Engineer: The target is UPF0235 protein Tagg_1097 from Desulfurococcaceae, or possibly one domain of it: MNPVLQKIVEILRKNIEESSKGVILQVRVKPGSEPEGFTIESDELVFRTSEPAERGRANASLIKYLSRELKIPVSKIDIVYGQREKLKKVLIMDEPADKIIEKLARVLNLF

The starting nanobody, numbered sequentially along its chain, is: QVQLQESGGGLVQAGGSLRLSCAASGNVNNIYLMGWYRQAPGKEREFVAAIARDGYTYYADSVKGRFTISRDNAKNTVYLQMNSLKPEDTAVYYCASITSDYWGQGTQVTVSS

Structure prediction before any mutation:
């Protein structure tokens, strides 16, 4: 259990980039899937949603989930790459990487 | 860019208490998750406890109910209150900024039976 925190942080760091605008989070989205939420799979951050891929519905689900769980306004969250692809990059504006890493670790429910 | 300084280690009898402190200095505004690891001779370093800037806490199962982590954000200092100490708690205790991978030099805690 306890070595898992350090390992999860290391995996999250591989999926997070710092930028001048905030942090960019790499997420693989699995639409039409349950349960809703994040998991770590093959060193990737995976988001499942029951929403379909098309018409931006899975994208909206991802943004709404991040906003709710990280307590960050939706106006600070934008998909900046992969709008029509399952592998996406999400910008979270004006947030430090260490905070986003901890919040995601908390959401992953590994403690 | 960040320095972590532990204090408060020492020798104590089983059942006793110690309080560790970890003061952070340097570029501390980017530190969000701080905590403690420990390493006994011949063993791997293991997680003990951590606390986020907003006060959310994490504990290893082996210390739950006996150890309490807290922080004073104004002083950039994290505390580990260790109660009901057992000989198996004997280790070097390391303060860490877990998400940014900064480490202190360690402080020895020795619990005699």
């Amino acid at each position: 259990m306890n070595p898992v925190l350090q390992k999860i942080v290391e995996i999250l760091r591989k999926n997070i980039e710092e930028s001048s605008k905030g942090v960019i989070l790499q997420v693989r989205v699995k639409p039409g899937s349950e349960p809703e939420g994040f998991t770590i799979e093959s060193d990737e951050l995976v988001f499942r949603t029951s929403e379909p891929a098309e018409r931006g519905r899975a994208n909206a689900s991802l943004i709404k989930y991040l906003s709710r769980e990280l307590k960050i306004p939706v106006s600070k969250i934008d998909i900046v790459y992969g709008q029509r692809e399952k592998l996406k990059k999400v910008l979270i504006m004006d947030e430090p990487a260490d905070k986003i890493i901890e919040k995601l670790a908390r959401v992953l429910n590994l403690f | 860019q960040v320095q972590l300084q532990e204090s408060g280690g020492g020798l104590v009898q089983a059942g006793g208490s110690l309080r560790l402190s970890c003061a952070a200095s340097g570029n501390v505004n980017n530190i969000y998750l701080m905590g403690w690891y420990r390493q006994a001779p011949g063993k791997e370093r293991e997680f003990v406890a951590a606390i986020a800037r907003d006060g959310y806490t994490y504990y290893a199962d082996s210390v739950k109910g006996r150890f309490t982590i807290s922080r004073d954000n104004a002083k950039n200092t994290v505390y580990l209150q260790m109660n009901s100490l057992k000989p198996e708690d004997t280790a070097v205790y390391y303060c860490a900024s877990i998400t940014s991978d900064y480490w202190g030099q360690g402080t020895q805690v020795t619990v005699s039976s």

Analyst: All structures and binding effects here are computed predictions, not experimental measurements.

Engineer: The first candidate changes the nanobody's Leu33 to His. This CDR1 leucine rests against the target's Glu102. What happens?

Analyst: It is predicted to bind far more weakly, so the starting design remains the reference for comparison. No reliable binding arrangement emerges. A flat, polar ring may be a poor substitute for a flexible hydrocarbon side chain here.

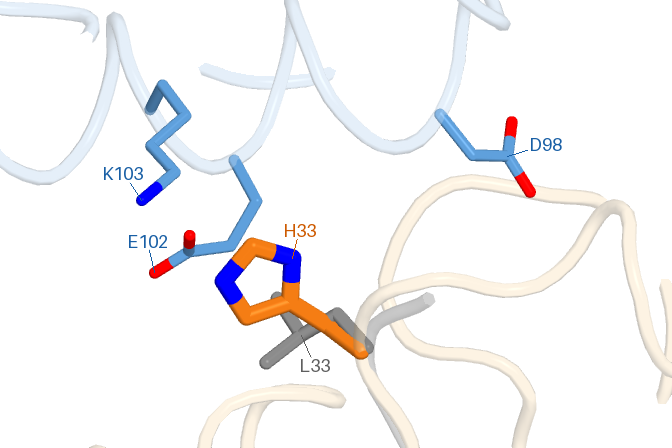
Leu33 to His is overlaid on the earlier pose near Asp98, Glu102 and Lys103, with the old side chain gray, the new one orange and target residues blue. Dashes in these pictures mark polar contacts in a single prediction; a bond that most other predictions lack is treated as absent in the text.

Engineer: What about Tyr56 to Arg in CDR2, where the tyrosine lies against the target's Arg106?

Analyst: The predicted effect is strongly negative, and the nanobody's placement becomes uncertain. Trading an aromatic ring for a positive charge beside another arginine probably costs packing and adds repulsion.

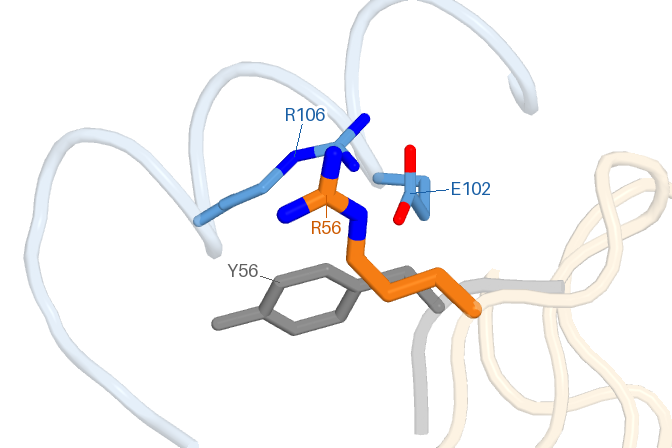
Tyr56 to Arg is shown with the target's Glu102 and Arg106.

Engineer: Suppose Tyr56 to Arg comes with Ser97 to Arg, at a CDR3 position with no lasting target contact.

Analyst: The pair is inferior by the score. The deficit is smaller than with Arg56 alone, but without a trustworthy pose there are no contacts to explain why.

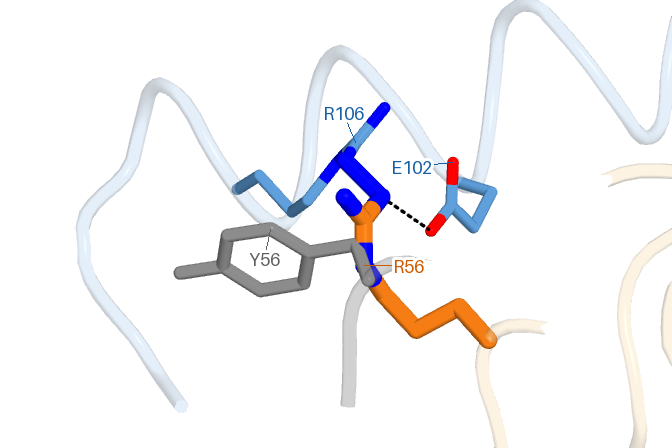
Tyr56 to Arg appears beside the target's Glu102 and Arg106.

Engineer: And Tyr56 to Arg with Asp54 to Tyr? That CDR2 aspartate forms salt bridges with the target's Lys103 and Arg106.

Analyst: Predicted binding is greatly reduced, with no convincing complex. Removing an acid and adding a base plausibly mismatches this positive patch, though Arg56 alone already causes a large predicted loss.

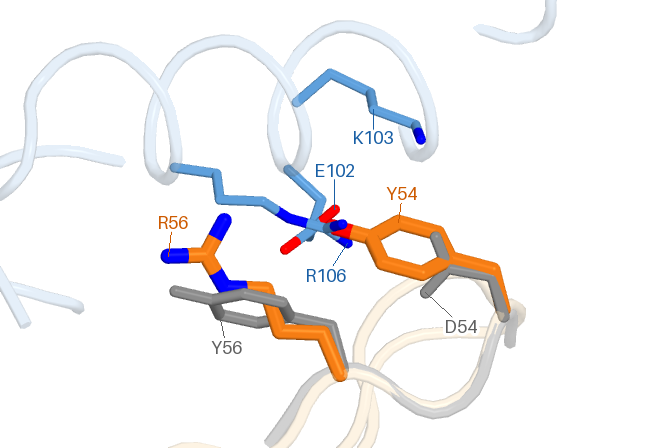
Asp54 to Tyr and Tyr56 to Arg are laid onto the earlier pose by the target's Glu102, Lys103 and Arg106.

Engineer: How does Tyr56 to Lys fare, replacing that same ring against the target's Arg106?

Analyst: It is predicted to be very harmful, and the binding geometry is again unresolved. Lysine shares arginine's positive charge and lack of an aromatic ring, which suggests a shared cause.

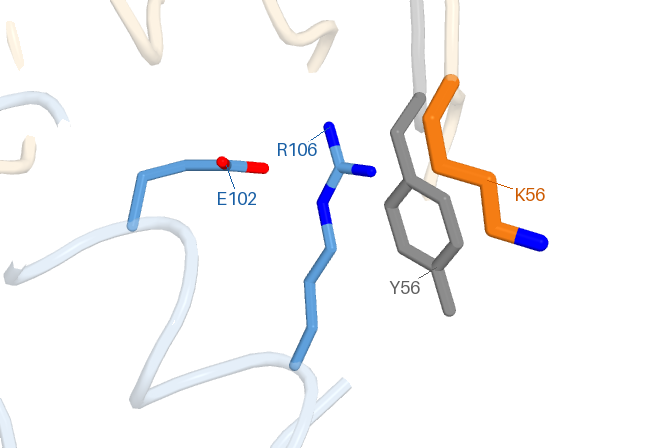
Tyr56 to Lys is drawn with the target's Glu102 and Arg106.

Engineer: Next is Ser100 to Leu in CDR3. The serine hydrogen-bonds to the target's Asp98.

Analyst: This candidate is predicted to bind more weakly. Leu100 finds no steady partner, and the nanobody's Thr99 leaves the target's Ile101. The backbones of its Tyr32 and Leu33 now bond to the target's Asp98, and its Asp101 pairs with the target's Arg13, but that apparently does not compensate. A partner for the Asp98 carboxylate likely suits position 100 better than a greasy group.

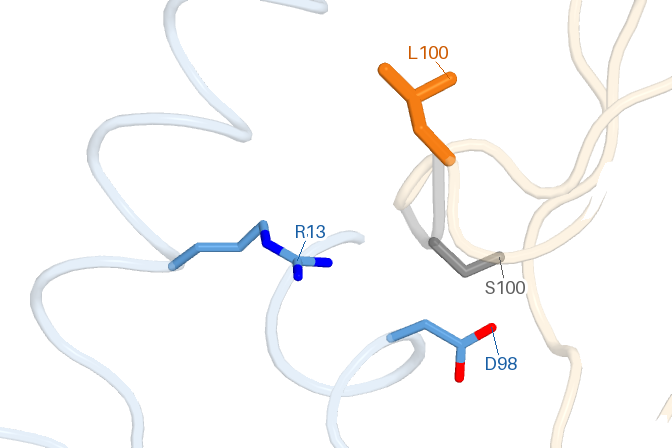
Ser100 to Leu is shown near the target's Arg13 and Asp98.

Engineer: What does Tyr58 to Thr do? This CDR2 tyrosine hydrogen-bonds to the target's Glu102.

Analyst: Predicted binding is improved, and this becomes the reference. Thr58 gives up that bond and packs against the target's Phe111. The nanobody's Leu33 moves its packing from the target's Glu102 to Leu5 and Phe111, while its backbone bonds to Glu102. The smaller residue may let the nanobody settle onto this hydrophobic patch.

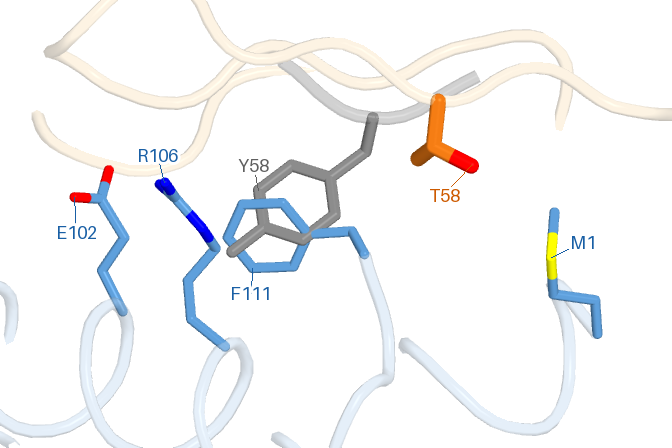
Tyr58 to Thr is shown among the target's Met1, Glu102, Arg106 and Phe111.

Engineer: From there, take Leu33 to Ile with Ala50 to Lys. Leu33 has the contacts just described, and Ala50 in CDR2 only grazes the target's Leu5.

Analyst: The predicted effect is strongly negative, and no dependable pose is found. A long, charged lysine could crowd the hydrophobic patch, but this pair cannot separate the two mutations.

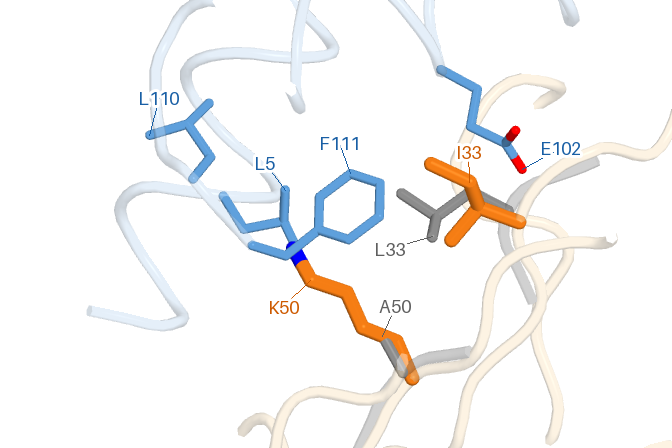
Leu33 to Ile and Ala50 to Lys are overlaid on the earlier pose by the target's Leu5, Glu102, Leu110 and Phe111.

Engineer: And Asn30 to Ser in CDR1, where asparagine just brushes the target's Pro96 and Asp98?

Analyst: Predicted binding is essentially unchanged, so the reference keeps Asn30. The serine skims the target's Asp98, and the nanobody's Tyr59 gains a backbone hydrogen bond with the target's Asn2. Position 30 seems too peripheral for this swap to matter.

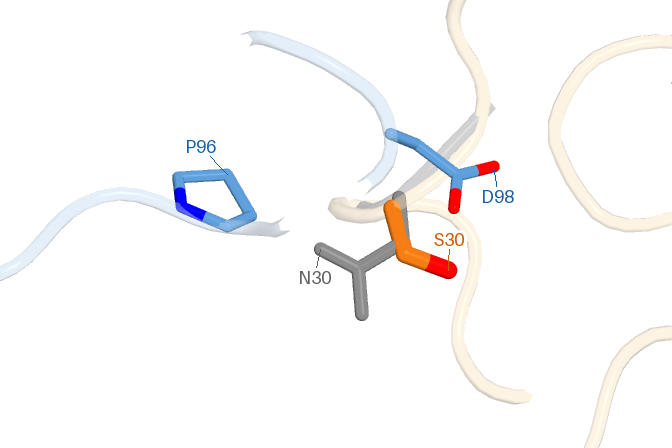
Asn30 to Ser is drawn beside the target's Pro96 and Asp98.

Engineer: Now Tyr32 to His, Leu33 to Tyr and Arg53 to Lys together. Tyr32 in CDR1 covers the target's Pro96, Asp98, Lys99 and Glu102, Leu33 touches its Leu5 and Phe111, and the backbones of both Leu33 and CDR2's Arg53 bond to its Glu102.

Analyst: This candidate is far inferior by the score and has no credible placement. Reshaping two neighboring packing residues probably spoils the fit, although no single mutation can be blamed.

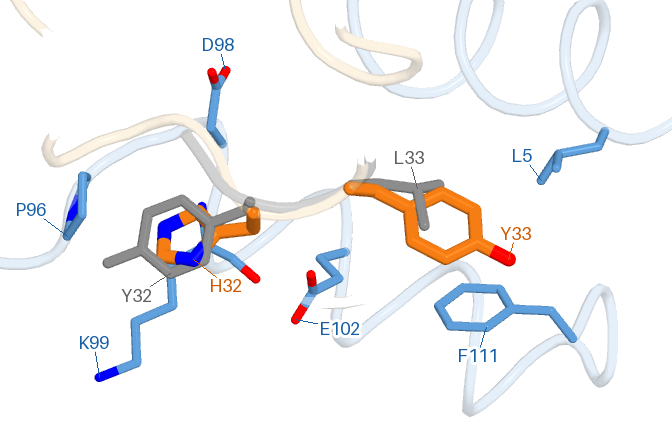
Tyr32 to His and Leu33 to Tyr are laid onto the earlier pose near the target's Leu5, Pro96, Asp98, Lys99, Glu102 and Phe111.

Engineer: What about Thr99 to Val with Ser100 to Lys in CDR3? Thr99 packs against the target's Asp98, Ile101 and Glu102 and makes a backbone bond with its Arg13. Ser100 bonds to the target's Asp98.

Analyst: The pair is predicted to be harmless but offers no gain, and is not kept. Val99 retains those target contacts except Glu102, Lys100 forms a salt bridge with the target's Asp98, and the nanobody's Asp101 stops packing against the target's Arg13. Valine resembles threonine in shape and lysine still partners the acid, which may explain the tie.

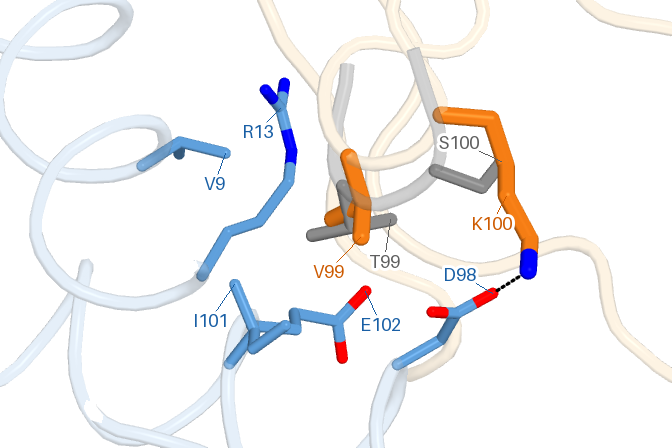
Thr99 to Val and Ser100 to Lys are shown with the target's Val9, Arg13, Asp98, Ile101 and Glu102.

Engineer: Consider Asn29 to Asp with Asp54 to Glu. Asn29 in CDR1 has no consistent target contact, while Asp54 now pairs with the target's Arg106.

Analyst: This candidate is predicted to bind more tightly and takes over as the reference. Asp29 stays out of contact. Glu54 bridges to the target's Lys103 instead, despite approaching the like charge of its Glu102. The nanobody's Thr99 and Asp101 lose their packing on the target's Glu102 and Arg13, respectively. Longer reach at 54 or the added negative charge could help, but neither mutation is isolated.

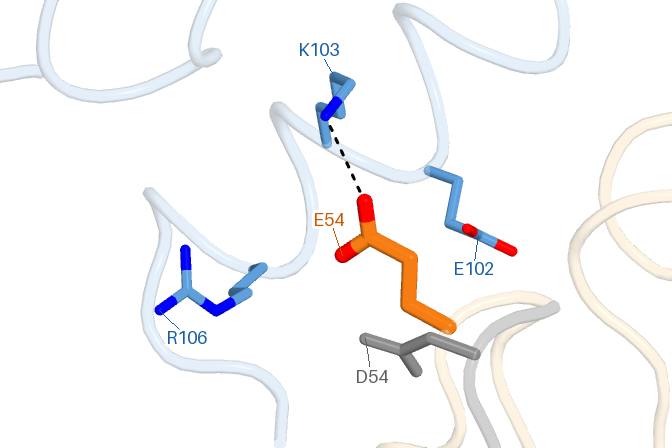
Asp54 to Glu is drawn with the target's Glu102, Lys103 and Arg106.

Engineer: How about Leu33 to Val? The leucine still touches the target's Leu5 and Phe111, with a backbone bond to its Glu102.

Analyst: It is predicted to be harmful. Val33 rests on the target's Glu102 and Phe111, without the Leu5 contact or the backbone bond. Being one carbon smaller, valine may fill the space less well.

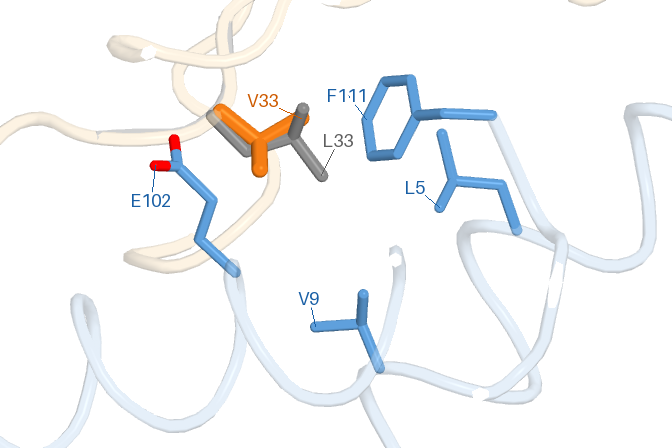
Leu33 to Val is shown among the target's Leu5, Val9, Glu102 and Phe111.

Engineer: Next come Tyr32 to Leu and Tyr56 to Arg. Tyr32 spans the target's Pro96, Asp98, Lys99 and Glu102, and Tyr56 now lies against its Arg106 and Phe111.

Analyst: Predicted binding is sharply reduced, with no well-defined complex. Arg56 is unfavorable by itself in the starting design, so this says little about Leu32.

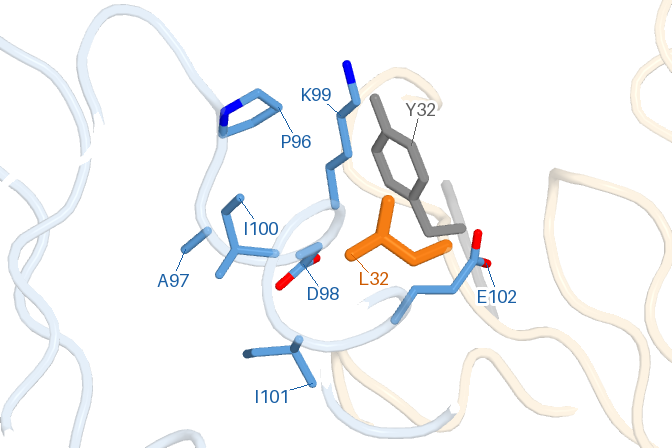
Tyr32 to Leu is overlaid on the earlier pose along target residues Pro96 through Glu102.

Engineer: What if Tyr32 to Arg, on that same surface, accompanies Arg53 to Tyr? Arg53 bonds to the target's Glu102 through its backbone.

Analyst: The predicted effect is negative. Arg32 gains a salt bridge with the target's Glu102 but leaves its Pro96. Tyr53 keeps the backbone bond, while the nanobody's Glu54 loses its bridge to the target's Lys103. The new charge pair apparently cannot offset what the combination gives up.

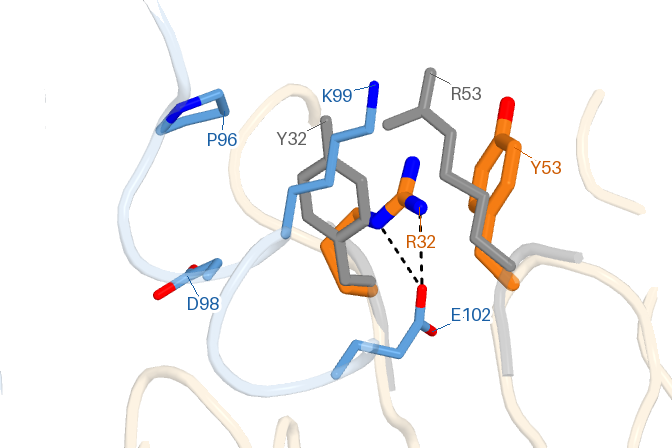
Tyr32 to Arg and Arg53 to Tyr are shown with the target's Pro96, Asp98, Lys99 and Glu102.

Engineer: And Tyr32 to His alone, replacing the ring over the target's Pro96, Asp98, Lys99 and Glu102?

Analyst: It is predicted to bind much more weakly. His32 keeps those contacts except Pro96. The nanobody also gains packing from Leu33 to the target's Glu102, and hydrogen bonds from Tyr37 and Ser100 to the target's Gln6 and Asp98, respectively. The contacts hardly explain so large a drop, though tyrosine's broader ring may simply fit better.

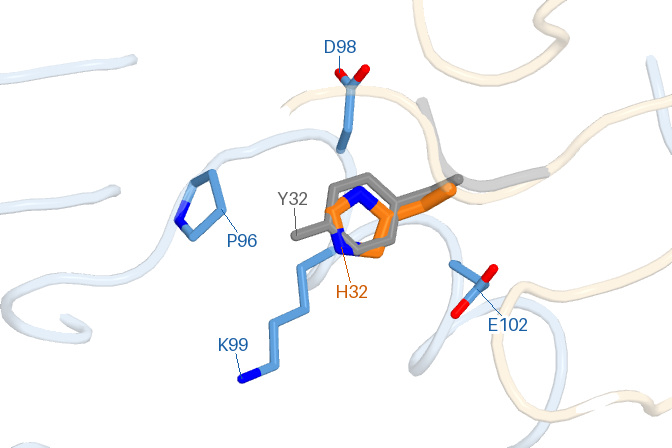
Tyr32 to His is drawn against the target's Pro96, Asp98, Lys99 and Glu102.

Engineer: Take Val28 to Thr, Leu33 to Ile and Asp101 to Gly. Val28 in CDR1 has no stable target contact, and Asp101 in CDR3 only brushes the target's Arg13. Leu33 touches the target's Leu5 and Phe111 and bonds to its Glu102.

Analyst: The combination is superior by the score and becomes the reference. Thr28 and Gly101 make no steady contact, while Ile33 packs against the target's Glu102 and Phe111. The nanobody's Tyr37 gains a hydrogen bond to the target's Gln6, and its Glu54 a backbone bond to the target's Glu102. Its Tyr32 leaves the target's Pro96, and its Ile98 loses a backbone bond with the target's Arg13. Isoleucine has the same partners as valine and may fill the space better, but the credit belongs to all three mutations together.

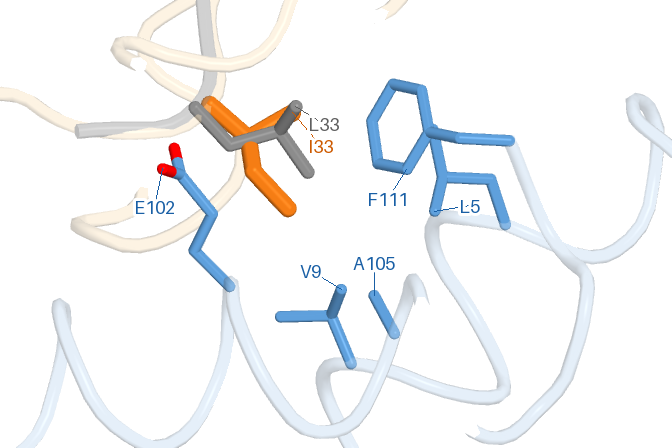
Leu33 to Ile is shown among the target's Leu5, Val9, Glu102, Ala105 and Phe111.

Engineer: What about Tyr56 to Glu, where the ring lies against the target's Arg106 and Phe111?

Analyst: Predicted binding is reduced. Glu56 touches both and adds a salt bridge with Arg106, but the nanobody's Glu54 loses its interactions with the target's Glu102 and Lys103. With either charge unfavorable at 56, aromatic packing probably matters more than charge pairing.

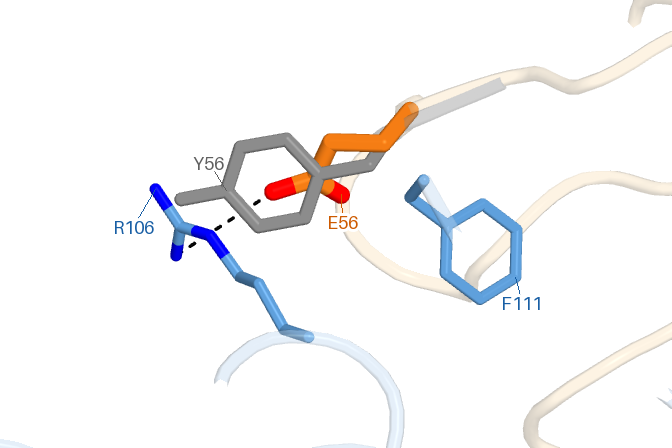
Tyr56 to Glu is drawn with the target's Arg106 and Phe111.

Engineer: How do Ile33 to Leu, Arg53 to Val and Tyr59 to Arg fare together? Ile33 rests on the target's Glu102 and Phe111, Arg53 has its backbone bond to that glutamate, and Tyr59 in CDR2 has no regular target contact.

Analyst: They are predicted to be very harmful, so the reference stands. Leu33 recovers its earlier contacts, Val53 keeps the backbone bond, and Arg59 makes one with the target's Asn2. The nanobody's Tyr37 packs against the target's Gln6, while its Glu54 loses the backbone bond to the target's Glu102. These shifts do not clearly account for the size of the loss.

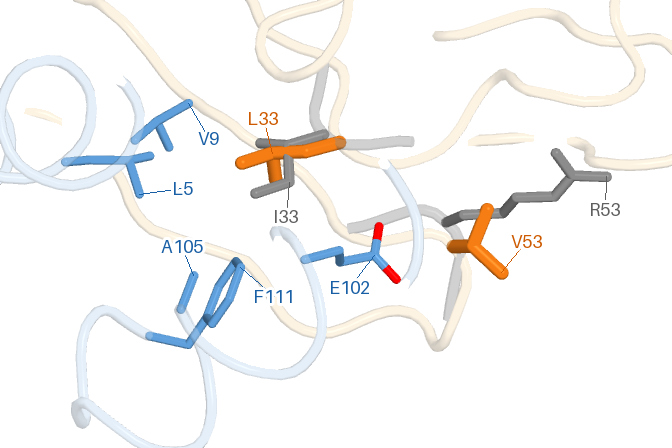
Ile33 to Leu and Arg53 to Val are shown near the target's Leu5, Val9, Glu102, Ala105 and Phe111.

Engineer: Which design is best overall?

Analyst: It carries Val28 to Thr, Asn29 to Asp, Leu33 to Ile, Asp54 to Glu, Tyr58 to Thr and Asp101 to Gly. It is predicted to bind far more tightly than the start, with a confidently modelled interface. Its sequence is: QVQLQESGGGLVQAGGSLRLSCAASGNTDNIYIMGWYRQAPGKEREFVAAIAREGYTTYADSVKGRFTISRDNAKNTVYLQMNSLKPEDTAVYYCASITSGYWGQGTQVTVSS

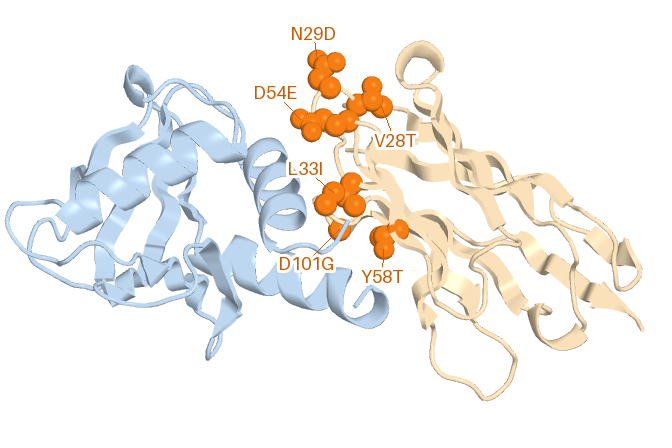
The final complex has the target in pale blue, the nanobody in pale orange and side chains that differ from the start as orange spheres.

Engineer: What does this target want from a binder?

Analyst: The predictions favor close packing around the target's Glu102 and Phe111, supplied by the nanobody's Ile33, Ala52 and Thr58. Position 33 suits a leucine-sized hydrocarbon, and threonine outdoes tyrosine at 58. They also favor tyrosine at 32, over the target's Asp98, Lys99 and Glu102, and at 56, against its Arg106 and Phe111. An acid at 54 complements the target's Lys103, while the backbone at 53 and 54 bonds to its Glu102.

In CDR3, Ile98 meets the target's Val9, and a small branched residue at 99 meets its Asp98 and Ile101, with a backbone bond to its Arg13. Position 100 appears to prefer a polar or positive side chain. Framework residues Tyr37 and Phe47 reach the target's Gln6 and Asn2, though neither is varied.

The predictions argue against charges at 56, especially positive ones, histidine at 32 or 33, valine at 33 and leucine at 100. They also give no reason to trade a well-packed tyrosine for a new salt bridge.